# Nanobody substitutions against a Vibrio antibiotic biosynthesis monooxygenase

Target, antibiotic biosynthesis monooxygenase from Vibrio (possibly one domain): MSNVYLLAEIEAKPGLSESLYTLLTTLVTESRKEEGCITYELLQDIEKEELFIMREEWKSEQALTEHQQTPHFQYFVTTAQELNLLDKLDVKSFKIVA

Starting nanobody, numbered sequentially along the chain: QVQLVESGGGLVQAGGSLRLSCTASGRTFSLLLVAWFRQAPGKERDRVSAIQLLFGNTWYHDSVKGRFTISRDNAKNTVYLQMNSLKPEDTAVYYCAARRSFSFSDDQSNYYWGQGTQVTVSS

The two are predicted to dock like this:
Amino acid sequence: MSNVYLLAEIEAKPGLSESLYTLLTTLVTESRKEEGCITYELLQDIEKEELFIMREEWKSEQALTEHQQTPHFQYFVTTAQELNLLDKLDVKSFKIVA
Amino acid sequence: QVQLVESGGGLVQAGGSLRLSCTASGRTFSLLLVAWFRQAPGKERDRVSAIQLLFGNTWYHDSVKGRFTISRDNAKNTVYLQMNSLKPEDTAVYYCAARRSFSFSDDQSNYYWGQGTQVTVSS
């Protein structure tokens, strides 16, 4: 079992960046409480306010699976869908090489 | 790596039904979209349907709307394509494909592909 390092690119629809920001900061606060979470950090593009990156590191693939089953993750999914917040969601995983 | 395995293909009479399954294994945690494509002999590979794994939103090609239903069972890492009212024109190899973006855009890049399963609809 190895650590999982992710970058999630999350982009709000035009005019919805503040709503997405609020939802994502709640997700950050709750995700950092999870035992399997090593890093959970929200970045916003300095030129495109709609564009966010979630920088994540998890202790294992199982920890990430458990994260996706939590009430706070499910709340993010449900709310983003109900309010139609997202233009983009892309996820890539990495290994640390240097 | 991600592996996709299709099942449920076969021979069926026109008007009949089949249910295809696509099961993902390996590092599936970043997969956000699964799509079914089909390719008949001498034709290009066309997208038939897609589903967002997290949000459950679906997309259908006009040629299958009302006849095909895509669904997911995230606990089993499995996506289904229920194909009803099958026509000889639906005869093709059906491919499961997955990617790390939730977008329904036609961009062909960054899919992981299954091996395909033959569906044959006879008169």

All structures and binding outcomes here are computed predictions, not measurements.

1. What does S101I in the nanobody do to binding? Prediction: It weakens binding sharply. S101, in CDR3, hydrogen-bonds to the target's D90. Isoleucine has no hydroxyl to offer that carboxylate, which may be why no reliable complex emerges. The starting design remains the parent sequence.

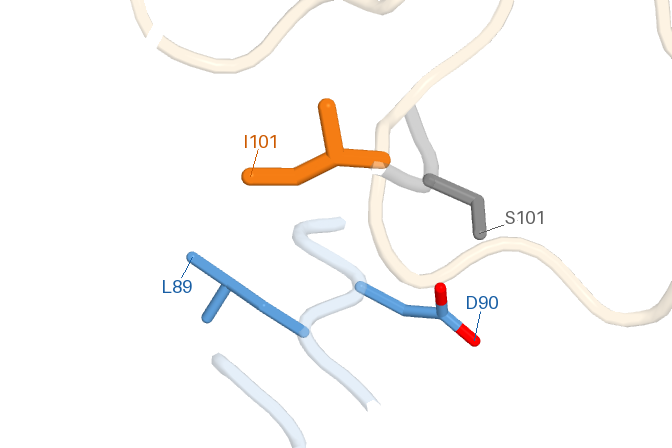
S101I overlaid on the earlier pose near target L89 and D90, with the old side chain gray, the new one orange and target residues blue. The close-ups each come from a single predicted structure, whose polar contacts are dashed; only those that persist from model to model count as bonds in the text.

2. In which direction do R27E and L32I push binding? Prediction: Steeply downward. In CDR1, R27 forms a salt bridge with target E61, and L32 rests against target L89. Glutamate could repel E61, and isoleucine branches closer to the backbone, but without a dependable pose neither can be singled out. Both are dropped.

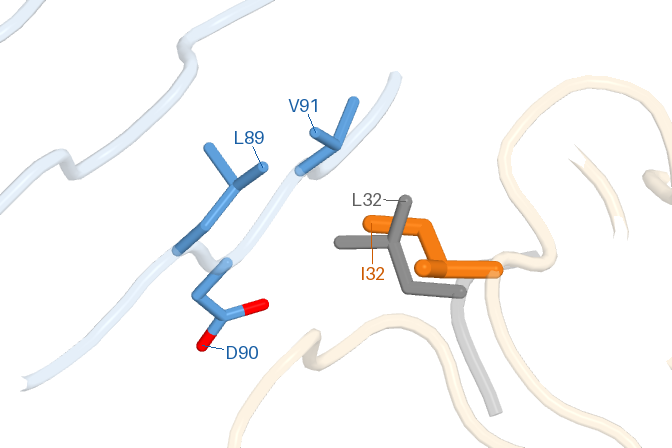
L32I beside target L89, D90 and V91.

3. After R27N and L32Q, does binding go down? Prediction: No, it goes up. N27 gives up the salt bridge and only grazes target E61, so that charge pair seems dispensable. Q32 keeps contact with target L89 and reaches V91, while the binder's R100 picks up target K92. The wider contact along this strand may help. This design becomes the parent sequence.

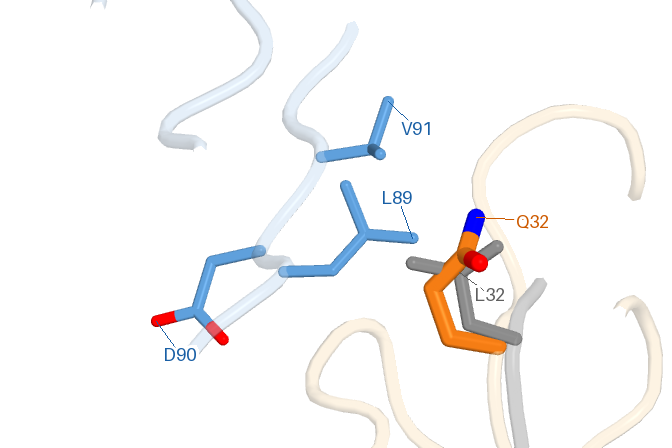
L32Q with target L89, D90 and V91.

4. What do F29Y and F102K do to binding? Prediction: They weaken it greatly. F29 in CDR1 nestles among target V4, L6, E61, L64 and S93. F102 in CDR3 lies along target L86, D87, K88 and L89, with a backbone hydrogen bond to L89. One site gains a hydroxyl and the other trades a ring for a charge. Either could explain the lack of a credible complex, and neither is kept.

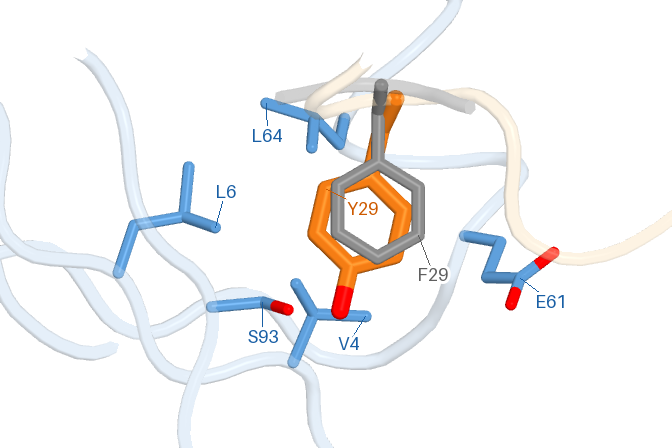
F29Y among target V4, L6, E61, L64 and S93.

5. Which way does F102Y alone push binding? Prediction: Far downward. Only a hydroxyl is added, yet the complex can no longer be placed with confidence. The ring's seat along target L86 to L89 may lack room or a partner for a polar tip. F102 stays.

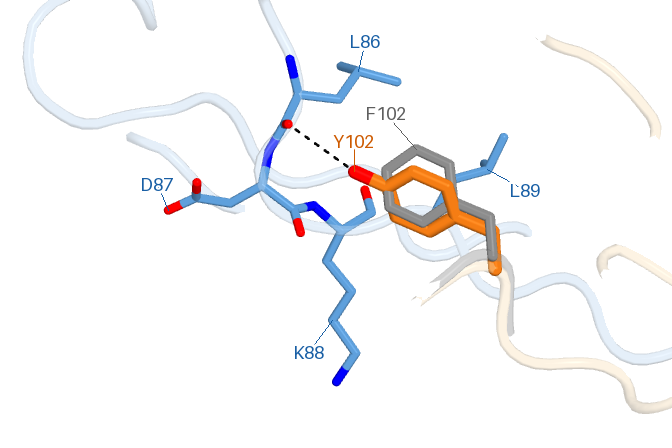
F102Y against target L86, D87, K88 and L89.

6. Does binding fall after F29V, F55V and F102E? Prediction: Yes, it falls heavily. Three aromatic rings go at once, including F55 in CDR2, which covers target V77, Q81, L86 and L89. Valines fill less space, and E102 would bring an acid near target D87. No trustworthy pose remains to separate these effects, and the parent sequence stands.

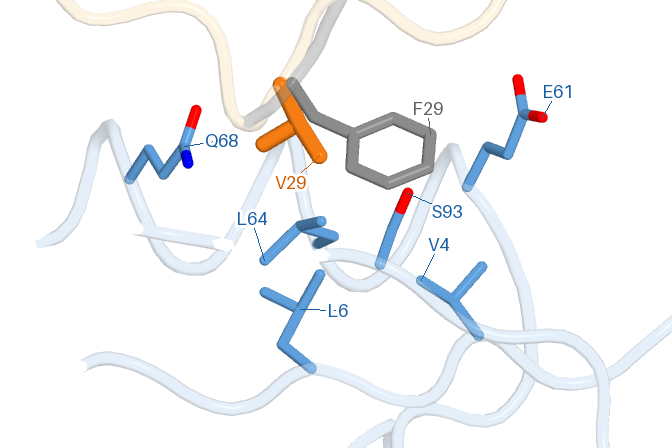
F29V overlaid on the earlier pose, with target V4, L6, E61, L64, Q68 and S93.

7. What do R100M and S101K do to binding? Prediction: They weaken it severely. R100 in CDR3 pairs its backbone with target V91 and touches V91 and K92, while S101 hydrogen-bonds to target D90. Lysine might seem a good partner for that acid, but the design yields no convincing complex. Its length may be a poor fit, though methionine could also be responsible. Both are discarded.

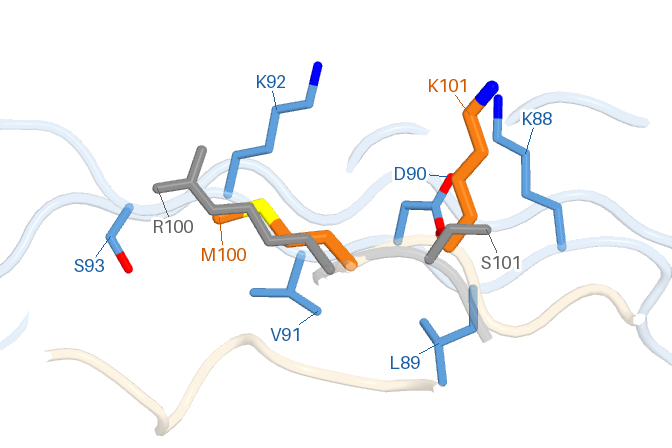
R100M and S101K along target K88, L89, D90, V91, K92 and S93.

8. In which direction do L54E and F102W push binding? Prediction: Sharply downward. L54 in CDR2 leans on target F73, an unpromising neighbor for a charge, and tryptophan may be too bulky for the place F102 holds along target L86 to L89. These are inferences, since the pose is uncertain. Neither substitution is retained.

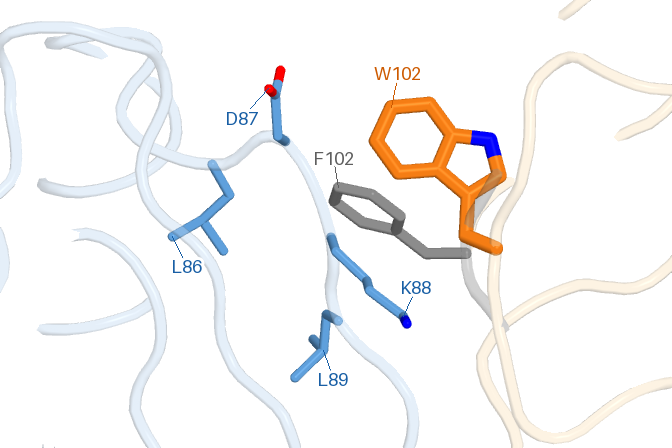
F102W overlaid on the earlier pose, beside target L86, D87, K88 and L89.

9. After the reversion Q32L, does binding go down? Prediction: Yes, it goes down. Leucine still touches target L89 and V91 and adds D90. Elsewhere, the binder's F29 gains a backbone hydrogen bond to target Q68, while R100 loses target K92. This design isolates a preference for glutamine, perhaps because an amide better suits a strand that carries charges as well as nonpolar groups. Q32 stays.

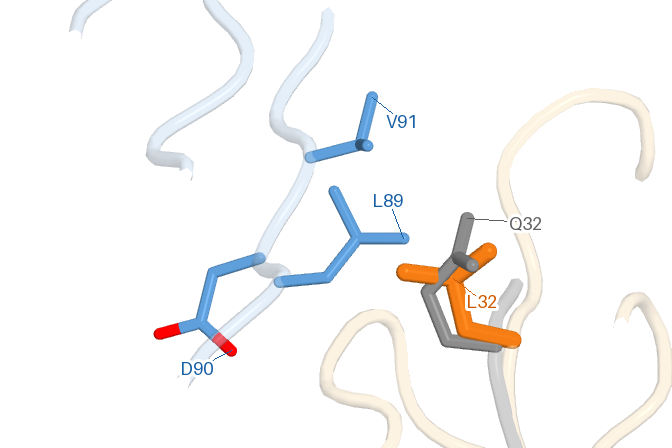
Q32L next to target L89, D90 and V91.

10. What does F55I do to binding? Prediction: It weakens binding greatly, leaving no reliable pose. F55 spans target V77, Q81, L86 and L89, and its backbone hydrogen-bonds to Q81. Isoleucine is also hydrophobic, so the broad, flat shape of the ring probably matters. F55 is kept.

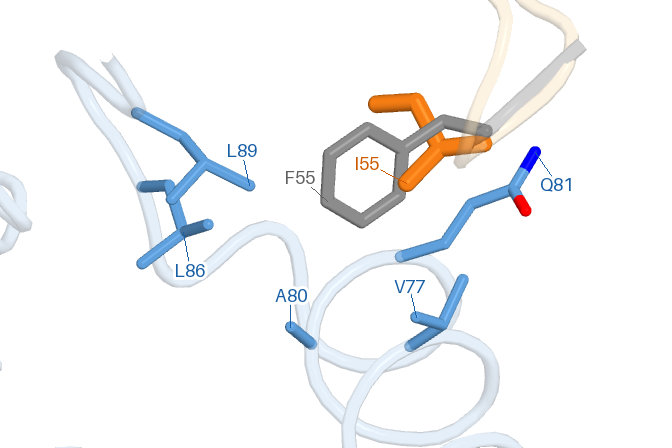
F55I amid target V77, A80, Q81, L86 and L89.

11. Which way does R100T push binding? Prediction: Upward. T100 preserves the backbone pairing and packing with target V91, lets go of K92 and adds a hydrogen bond to D90. A short, strand-friendly residue with a hydroxyl plausibly suits this edge, and it removes a positive charge from beside K92. The parent sequence now carries N27, Q32 and T100.

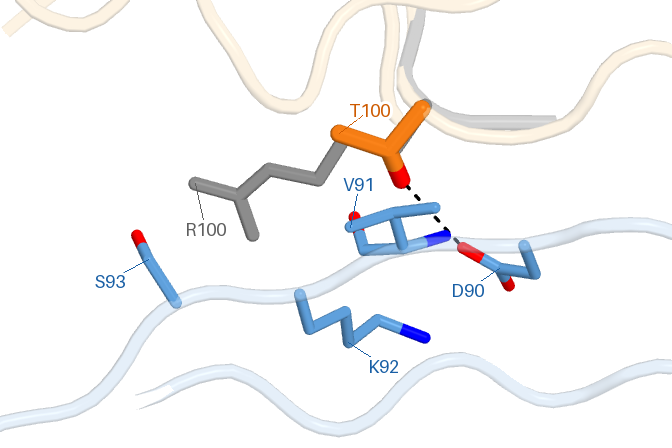
R100T with target D90, V91, K92 and S93.

12. Does binding drop after F29S? Prediction: Yes, it drops. Serine hydrogen-bonds to target E61, and its backbone to Q68. It still touches target L64 but loses the ring's contacts with V4, L6 and S93. In this setting the new bonds apparently do not repay the lost packing, so the parent sequence is unchanged.

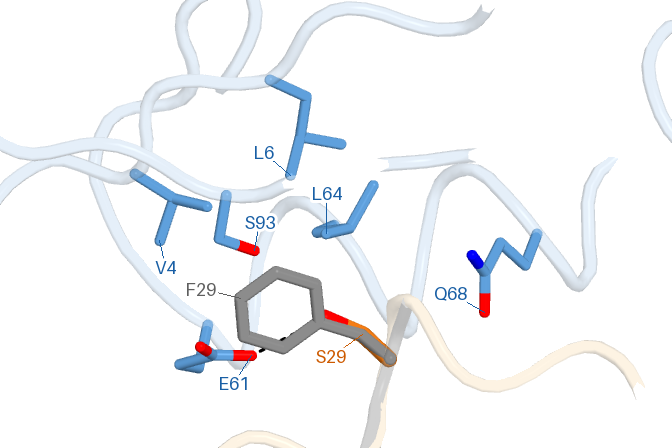
F29S among target V4, L6, E61, L64, Q68 and S93.

13. What do L54M, F55H and F102I do to binding? Prediction: They weaken it drastically. Methionine is more flexible than the leucine on target F73, histidine brings polarity to the patch around target V77 and L89, and isoleucine removes the ring along target L86 to L89. With no credible complex, their shares are unknown. All are dropped.

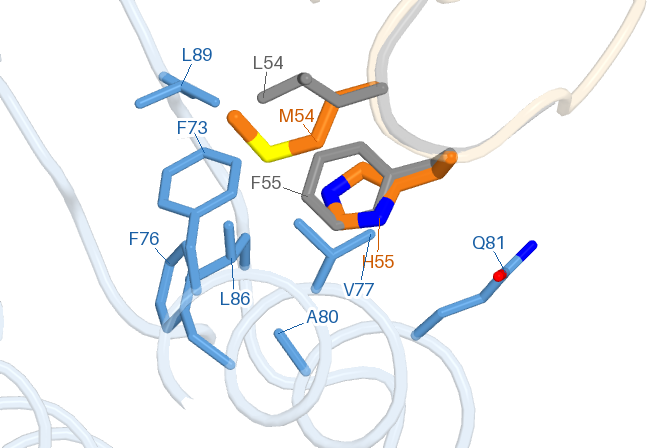
F55H and L54M overlaid on the earlier pose, with target F73, F76, V77, A80, Q81, L86 and L89.

14. In which direction does L54Q push binding? Prediction: Downward. Glutamine touches target F73 just as leucine does, so the contacts alone do not explain the decline. A nonpolar side chain is probably the better match for that aromatic surface. L54 stays.

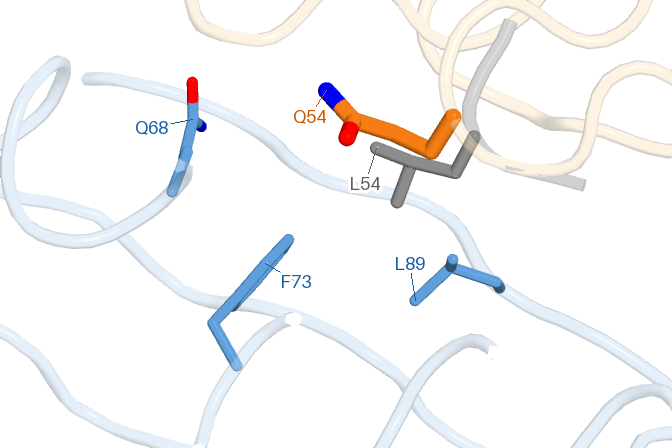
L54Q near target Q68, F73 and L89.

15. After N27R, S30F and T100R, does binding go down? Prediction: Yes, it declines. N27's hydrogen bond to target S93, present in this parent sequence, gives way to glancing contacts with E61 and S93. F30 touches target V91, as the serine does. R100 keeps its backbone pairing and forms a salt bridge with target D90, but sits near the like charge of K92. That repulsion may contribute, consistent with design 11. None is carried forward.

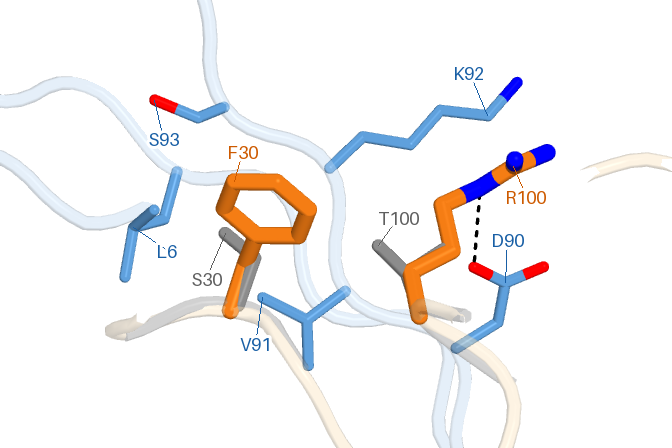
T100R and S30F with target L6, D90, V91, K92 and S93.

16. What do Q32T and T100D do to binding? Prediction: They weaken it markedly, and no dependable pose remains. Threonine may be too short to reach target L89 and V91 as Q32 does. Aspartate would face target D90 with a like charge where T100 offers a hydrogen bond. Either could be the cause, and both are discarded.

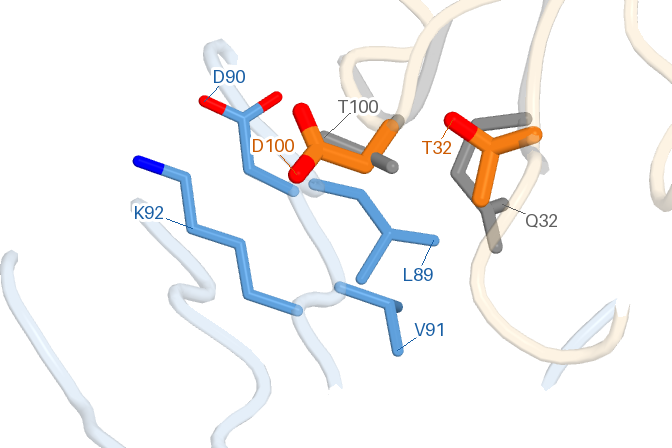
T100D and Q32T beside target L89, D90, V91 and K92.

17. Which way do F29S, S30H and N57T push binding? Prediction: Upward. S29 touches target L64 and hydrogen-bonds to E61 and T65, with backbone bonds to E61 and Q68. H30 extends beyond target V91 to L6, K92 and S93. T57 in CDR2 loses the hydrogen bond to target Q81 and only brushes it. The binder's N27 and T28 also engage target E61, and T100 reaches target K92. Since F29S alone is unfavorable, it needs its companions. Histidine plausibly covers surface the ring vacates, though no design separates it from T57. All three are kept.

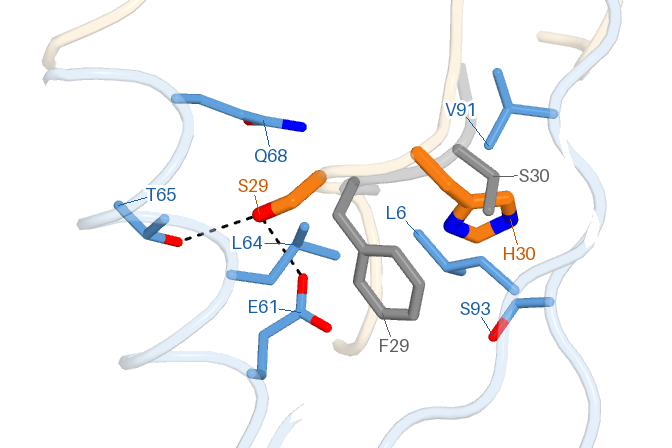
F29S and S30H with target L6, E61, L64, T65, Q68, V91 and S93.

Design 17 is the best overall, with a confidently modelled interface and much better predicted binding than the start. It carries R27N, F29S, S30H, L32Q, N57T and R100T.

Final sequence: QVQLVESGGGLVQAGGSLRLSCTASGNTSHLQLVAWFRQAPGKERDRVSAIQLLFGTTWYHDSVKGRFTISRDNAKNTVYLQMNSLKPEDTAVYYCAARTSFSFSDDQSNYYWGQGTQVTVSS

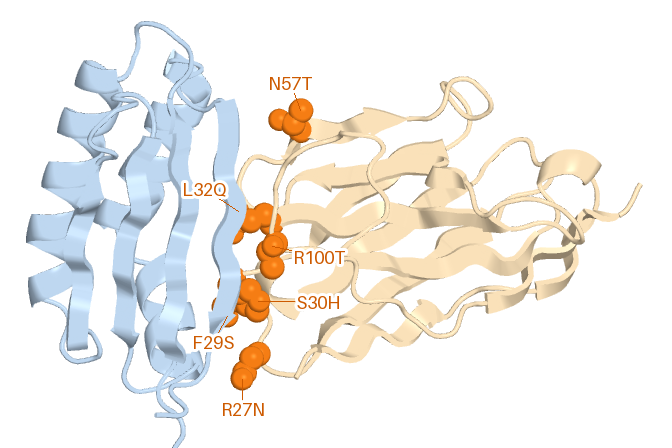
The whole final complex, with the target pale blue, the binder pale orange and side chains that differ from the start as orange spheres.

What does this target want from a binder? The predictions favor phenylalanine at binder positions 55 and 102, covering the region around target L86 and L89, and leucine at 54 against target F73. They favor CDR3 backbone pairing with target L89 and V91, small hydroxyl-bearing residues at 100 and 101 beside target D90, and glutamine at 32. At the helix bearing target E61, serine at 29 is favored in the company of H30 and T57; without them, phenylalanine does better. Salt bridges from 27 or 100 appear unnecessary.

The predictions argue against even conservative swaps such as F102Y and F55I, against isoleucine at 101 and against glutamine at 54. Introducing acids near the target's own acids also looks risky, although those substitutions appear only in combination with others.